# Side-chain chemistry for a minibinder against a HEAT repeat protein

This site on a HEAT repeat domain-containing protein mixes arginines and lysine with aromatic rings, aliphatic side chains and a few acids. A binder has to cover the nonpolar surface without stranding the charges that border it.

Target sequence: MSCATSEAALVALDQIDRDHYADRLEAVLSDDHHAARRNALISLFKLRGEDVLDDAIGLAADPSDRVRKWAAHVLGGIDDDRARTTLEGLAMSDDSDIVALTARHARSVDPDRFRRRFAGALEEGDTLLPGEDLLNRQPTL

The starting design is a 92-residue minibinder: DKPFSLASDIIFFLLMKFDNLHPKDADKMDKVVVRLMKFLFKAKSVSDVIKKAEKELKKAKNKNVKEKIKEIIAGLKKLVKKGFNKIPPSNR

Here is the predicted structure of the unmutated complex.
């Protein structure tokens, strides 16, 4: 069995598993517990990128400010007019100060750079969230 | 490919690091984070943000919130030690 043939087969099996995992995560977006909904959205964003737009917009209206906060983060990583409009609404009107400030920040950052921060963590196999790299920031002077 | 600004890195740190707290503790921590972020938007140095966070530490009653404020202070002090103290004027 050649290495090239084995690699192609492993990539194909991984993609099928990721698709099944993503379908299960979609179901978790309706879970009774806010932490499950939040974690499912984060995982779906790492797996599907900008394809989670409709899910993130829906969760921006979630009763939990924990979920709305992460919907704002995810929407900040999506270069789409509806994402921008949703973030404007959260920044201007959300009852939770932390959600509104999160949405304000997400609006100020380039979506592609914001999304690549999550993608970098996924590629390394590390679930380190953005911001946890603060201590490893290198001097640029 | 340009790095995030220093203020944006601090904002990510404040917003992301504390999501794993119990909801009751998270509400108290959110109030601290909001006050620090509002101060950060006008702060001229990380040292000033550290002083603000030290005041928050003295006010905090909740053990878990105090521990997280100590983590914030430690991270910000590490930035200053690495030479990242001046915060350029930007609205982030």
């Amino acid at each position: 069995m050649s290495c090239a043939t084995s690699e192609a087969a492993l990539v194909a099996l991984d993609q099928i598993d990721r698709d099944h995992y993503a379908d299960r995560l979609e179901a978790v977006l309706s879970d009774d517990h806010h932490a499950a909904r939040r974690n499912a959205l984060i995982s779906l964003f790492k797996l599907r990128g900008e394809d989670v737009l409709d899910d993130a917009i829906g969760l921006a209206a979630d009763p939990s400010d924990r979920v709305r906060k992460w919907a704002a983060h995810v929407l900040g990583g999506i270069d789409d007019d509806r994402a921008r409009t949703t973030l404007e609404g959260l920044a201007m009107s959300d009852d939770s100060d932390i959600v509104a400030l999160t949405a304000r920040h997400a609006r100020s950052v380039d979506p592609d750079r914001f999304r690549r921060r999550f993608a970098g963590a996924l590629e390394e196999g590390d679930t380190l969230l953005p911001g946890e790299d603060l201590l490893n920031r290198q001097p640029t002077l | 490919d340009k790095p995030f600004s220093l203020a944006s890195d601090i904002i990510f740190f404040l917003l992301m690091k504390f999501d794993n707290l119990h909801p009751k503790d998270a509400d108290k921590m959110d109030k601290v984070v909001v006050r620090l972020m509002k101060f950060l938007f006008k702060a001229k140095s990380v040292s000033d943000v550290i002083k603000k966070a030290e005041k928050e530490l003295k006010k905090a009653k909740n053990k878990n919130v105090k521990e997280k404020i100590k983590e914030i202070i430690a991270g910000l002090k590490k930035l200053v030690k690495k030479g990242f103290n001046k915060i350029p004027p930007s609205n982030r």

All structures and outcomes here are computed, and none has been checked by experiment. Each candidate mutates the current lead, initially the starting design, and is compared with it.

## Helix 1 and the loops

The first candidate combines I10M and F84M, and it ranks worse. The binder's Ile10 has no regular partner, while its loop residue Phe84 lies against target Arg137, Gln138 and Pro139. Losing that ring may cost a flat contact surface, but the model cannot place this candidate reliably, and either mutation could be responsible.

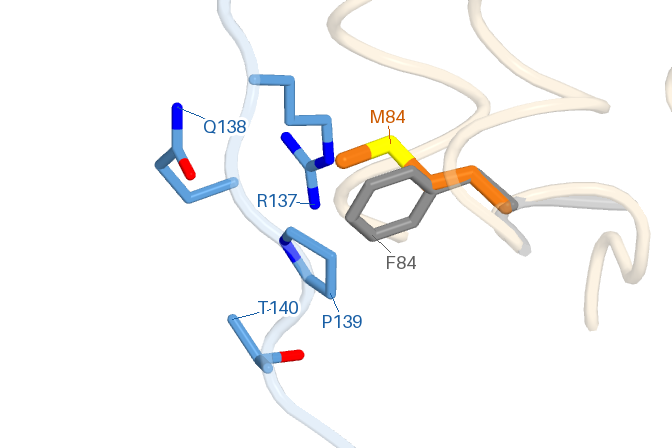
F84M overlaid on the earlier pose near target Arg137, Gln138 and Pro139, with the old side chain gray, the new one orange and target residues blue. Only one of the repeated predictions is pictured each time, with dashes for its possible hydrogen bonds; the discussion ignores those that don't recur across predictions.

With K2R and F12K, the binder is much less likely to bind, by the model. Its Lys2 hydrogen-bonds to target Arg113 through the backbone, and its Phe12, in helix 1, rests on target His105, Phe114 and Arg117. No dependable pose emerges. A lysine facing Arg117 would bring positive charges together, a plausible cause.

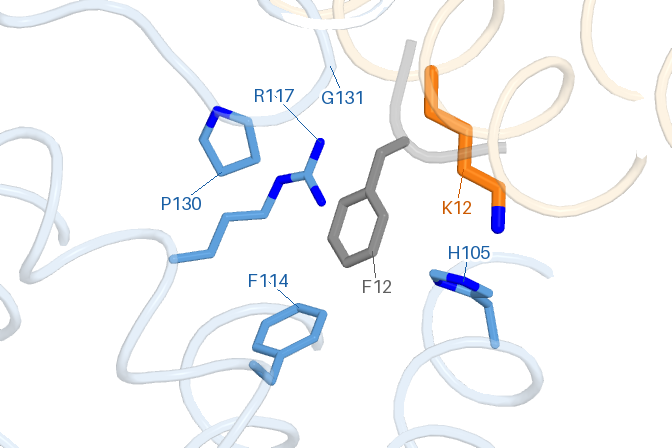
F12K on the earlier pose, near target His105, Phe114 and Arg117.

L15E with R92S leaves the ranking about level. The binder's Leu15 contacts target Lys69, His73, Ile98 and Thr102. In an altered pose, glutamate gives up the last two but forms a salt bridge with Lys69 and hydrogen bonds with target Trp70 and His73. Binder residue 92 loses its hydrogen bond to target Ser108. Polar gains appear to offset the losses, and the current lead stays.

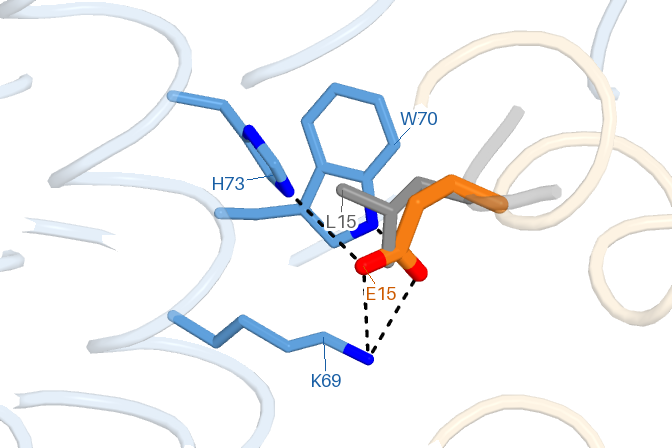
L15E beside target Lys69, Trp70 and His73, with the old binder laid onto the new pose.

D9R and F84E together come out behind in the prediction. The binder's Asp9, in helix 1, forms salt bridges with target Arg117 and Arg137, so reversing its charge probably turns attraction into repulsion. The Phe84 ring is also gone, and an uncertain placement leaves the effects unseparated.

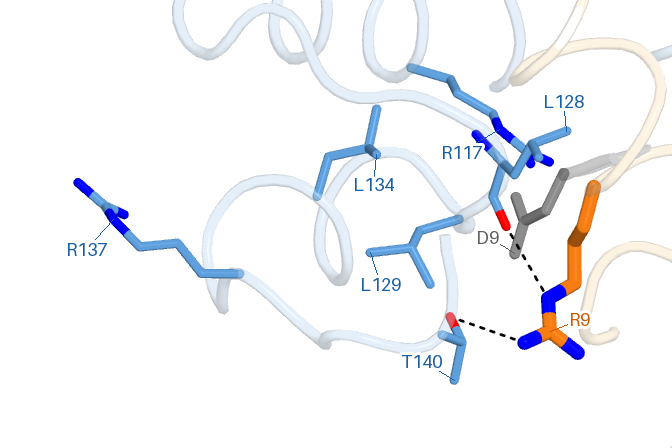
D9R near target Arg117, Leu134 and Arg137.

Pairing D9Y with L15P is predicted to be very harmful, and gives no trustworthy complex. Tyrosine cannot replace the binder's Asp9 salt bridges. Proline removes the Leu15 side chain and may distort helix 1 where its backbone hydrogen-bonds to target Lys69.

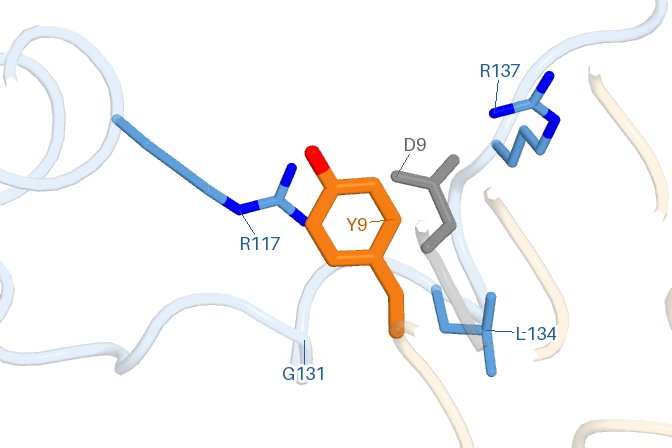
D9Y on the earlier pose, near target Arg117, Leu134 and Arg137.

## The contact faces of the helices

The candidate carrying D27Q and V33P ranks worse. In binder helix 2, Asp27 sits near the similarly charged target Asp65, and Val33 touches target Ile98. Glutamine should ease the repulsion, but proline lacks the amide hydrogen a helix needs, which may outweigh any relief. The docking is too uncertain to confirm this.

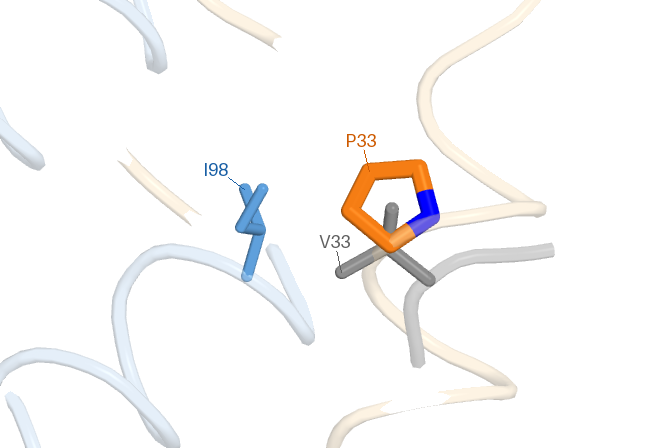
V33P next to target Ile98.

M16W alone lowers the predicted affinity. The binder's Met16 reaches from helix 1 to target Trp70, His73 and Phe118. A flexible methionine can adapt to these rings, whereas tryptophan is probably too large and rigid, although the model offers no firm structure to show a clash.

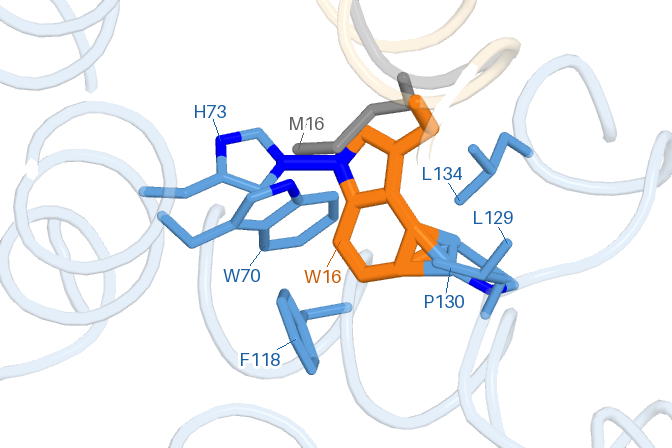
M16W among target Trp70, His73 and Phe118.

I11T plus L79F makes binding less likely, by the model. The binder's Ile11 leans on target His105, and Leu79, in helix 4, on target Arg137. Threonine offers less nonpolar surface and phenylalanine needs more room, but without a settled pose neither can be singled out.

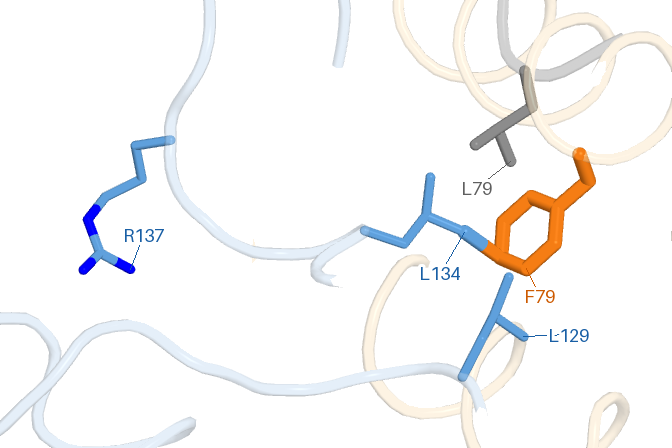
L79F near target Leu129, Leu134 and Arg137.

Together, K2P and D9P are predicted to be harmless, though no improvement, and are not kept. Binder residue 2 trades its backbone bond to target Arg113 for a faint contact with Ser108. Pro9 lies against target Arg117 and Leu134 in place of the salt bridges. The binder repositions, bringing its Phe41 onto target Leu101, among other changes. Asp9 therefore seems replaceable when other contacts compensate.

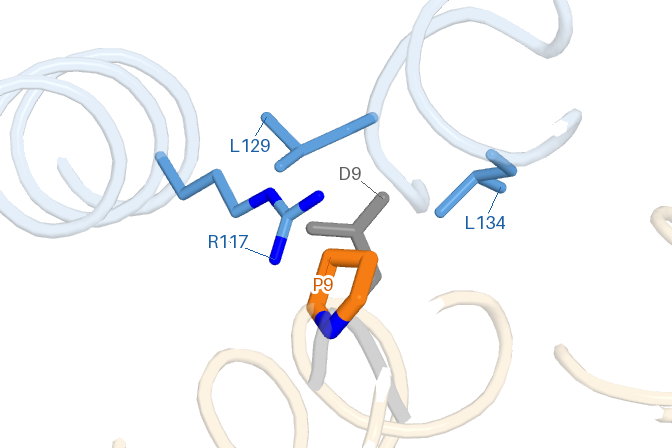
D9P by target Arg117 and Leu134, with the old binder laid onto the new pose.

D30Y ranks far worse. The binder's Asp30, in helix 2, forms a salt bridge with target Arg66 and touches Ile98, despite lying near the acidic Asp65. With tyrosine, the model finds no convincing arrangement. The salt bridge and compact size apparently matter more than the nearby repulsion.

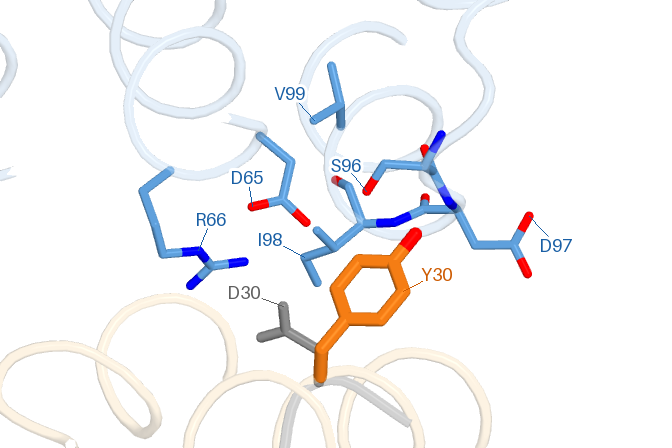
D30Y on the earlier pose, near target Asp65, Arg66 and Ile98.

## Around the target's charged residues

With F12E and G75E, predicted affinity rises. The binder's Glu12 retains phenylalanine's contacts with target His105 and Phe114, while adding a hydrogen bond to His105 and a salt bridge with Arg117. Residue 75, in binder helix 4, only grazes target Leu135 before and after. Elsewhere, binder Asp19 and Asn20 gain polar contacts with target Arg38. Charge matching at position 12 is the likeliest explanation and fits the F12K result, though neither was tested alone. This candidate becomes the current lead.

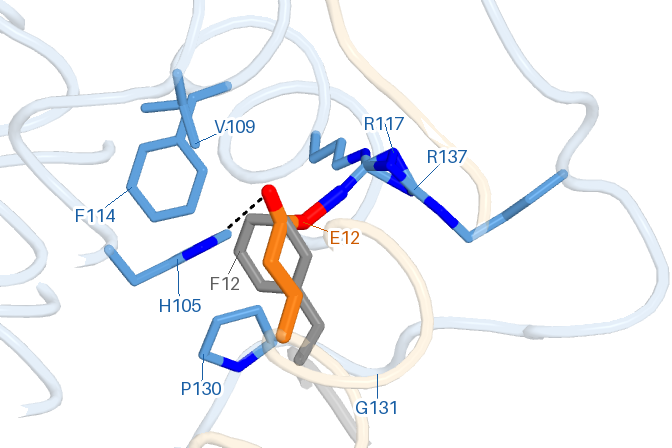
F12E among target His105, Phe114 and Arg117.

D30P comes out far behind the current lead, with no reliable placement. Like tyrosine, proline removes the binder's salt bridge to target Arg66, and it may also bend helix 2. That such different replacements both do poorly suggests the carboxylate itself matters.

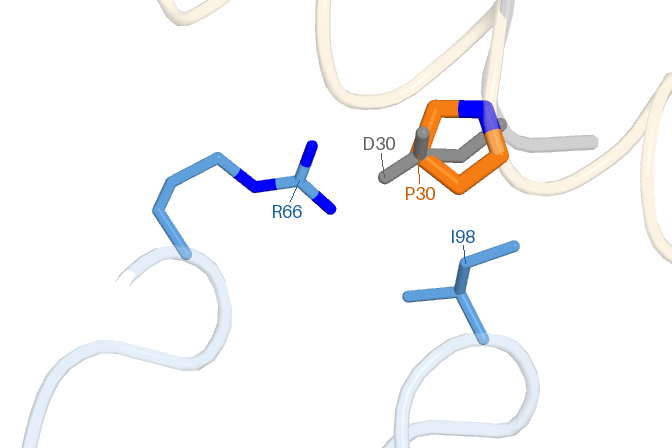
D30P on the earlier pose, beside target Arg66 and Ile98.

Combining L6V and D19Q sharply lowers predicted affinity. The binder's Leu6 has no consistent target contact, but its loop residue Asp19 forms salt bridges with target Arg38, Arg66 and Lys69 and hydrogen-bonds to Trp70. The resulting complex is poorly defined. Removing the charge from this basic cluster is the more probable cause, since glutamine can hydrogen-bond but cannot form an ion pair.

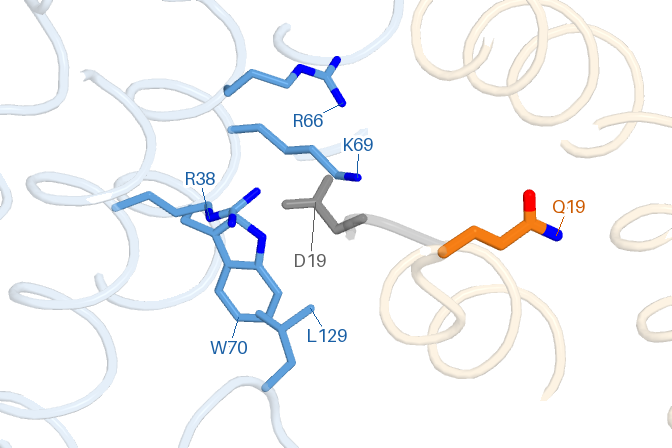
D19Q on the earlier pose, amid target Arg38, Arg66, Lys69 and Trp70.

K2H with V34W is predicted to do substantial harm. The binder's Lys2 now rests on target Ser108, while Val34, in helix 2, fits against target Asp97, Ile98 and Leu101. Tryptophan may be too bulky for that space, though no credible pose is available to check.

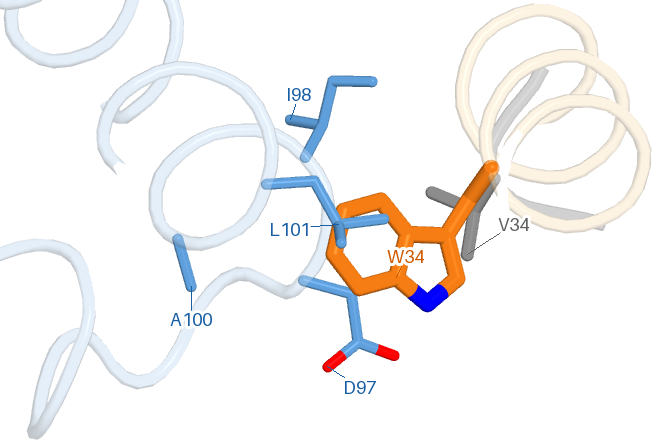
V34W on the earlier pose, near target Asp97, Ile98 and Leu101.

The pair D1N and L79E ranks worse. The binder's Asp1 only brushes target Asp110, and Leu79 now contacts target Leu134; neither replacement keeps a stable partner. The binder moves, and its Ile11 leaves target His105 while its Glu12 leaves Phe114. Glutamate is probably a poor match for a leucine neighbour.

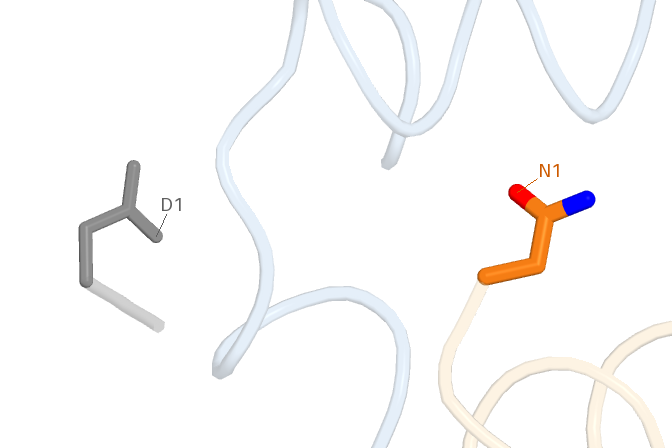
D1N, with the old binder laid onto the new pose and no target residue close enough to draw.

## Along helix 2

F41Y makes no appreciable difference to the prediction. The binder's Phe41 skims target Leu101 and Arg104, and tyrosine settles against Arg104 as the pose adjusts. This position seems to tolerate a hydroxyl without profiting from it, so the current lead keeps phenylalanine.

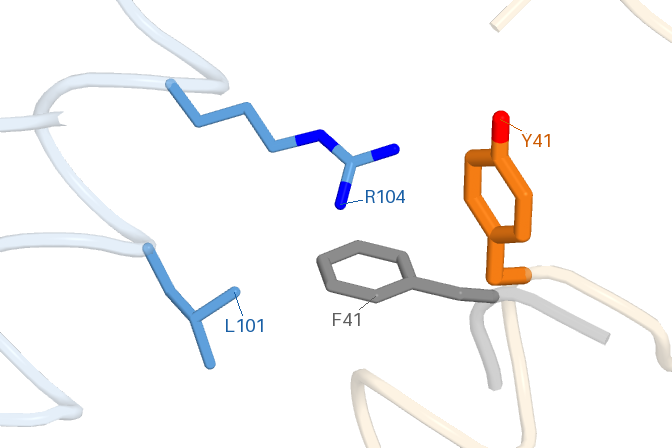
F41Y beside target Leu101 and Arg104.

A26Q ranks far better. The binder's Ala26, in helix 2, hardly reaches target Arg66, whereas glutamine lies against it. A longer, neutral polar side chain plausibly covers more of an arginine already paired with binder Asp19 and Asp30, although this contact alone does not obviously explain so large a gain. The mutation joins the current lead.

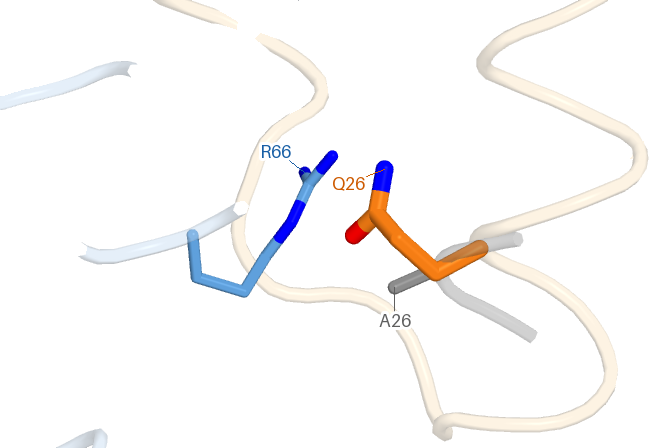
A26Q against target Arg66.

K2E and M37I come out ahead in the prediction, and both are carried forward. Binder residue 2 has no persistent partner as either lysine or glutamate. Isoleucine at binder position 37 keeps methionine's contact with target Leu101, while binder Asp19 loses some contact with target Trp70. These contacts do not account for the improvement.

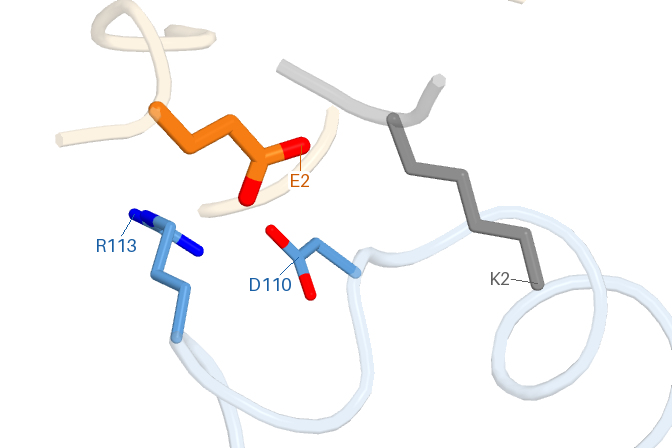
K2E near target Asp110 and Arg113, with the old binder laid onto the new pose.

L15N with D30F leaves the design far less likely to bind, by the model, and its position unresolved. Asparagine offers neither the nonpolar surface of the binder's Leu15 nor the charge that glutamate presented to target Lys69. Phenylalanine removes the binder's Asp30 salt bridge to target Arg66, consistent with the earlier losses there.

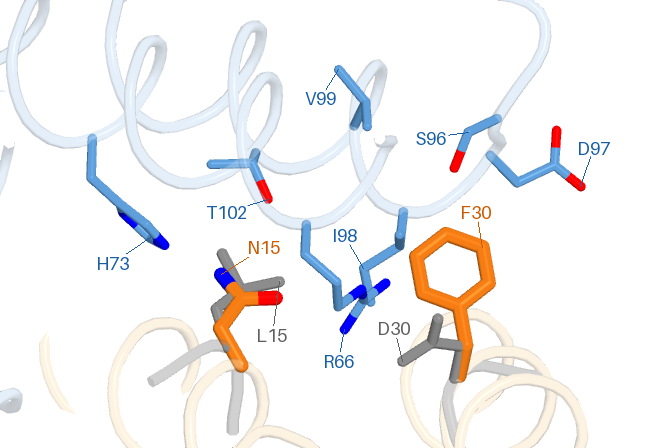
L15N and D30F on the earlier pose, near target Arg66, His73, Ile98 and Thr102.

## What the target wants

The best design carries K2E, F12E, A26Q, M37I and G75E. It ranks far better than the starting design, and its predicted interface is confident.

Its sequence is: DEPFSLASDIIEFLLMKFDNLHPKDQDKMDKVVVRLIKFLFKAKSVSDVIKKAEKELKKAKNKNVKEKIKEIIAELKKLVKKGFNKIPPSNR

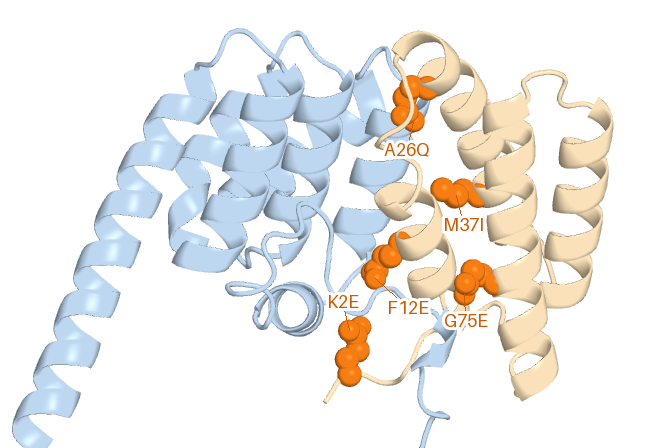
The whole final complex, with the target pale blue, the binder pale orange and side chains that differ from the start as orange spheres.

The predictions favor acids facing the target's basic residues: binder Glu12 at Arg117 and His105, Asp19 among Arg38, Arg66 and Lys69, and Asp30 at Arg66. Binder Gln26, also against Arg66, gives the clearest gain from a single mutation. Binder Asp9 pairs with target Arg113, Arg117 and Arg137, though a candidate with proline there holds level.

Between the charges, the model prefers moderately sized nonpolar side chains: binder Ile11 on target His105, Met16 against Trp70, His73 and Phe114, and Val33, Val34 and Ile37 over the Ile98 and Leu101 patch. Binder position 15 appears to accept leucine or glutamate. Binder Leu79 and Phe84 cover target Leu134, Gln138 and Pro139, and every candidate that replaces either falls behind, always with a second mutation present.

The predictions argue most directly against replacing binder Asp30 or putting tryptophan at position 16. Paired mutations also caution against positive charge at binder positions 9 and 12, a neutral residue at 19, bulk at 34, and proline at 15 or 33.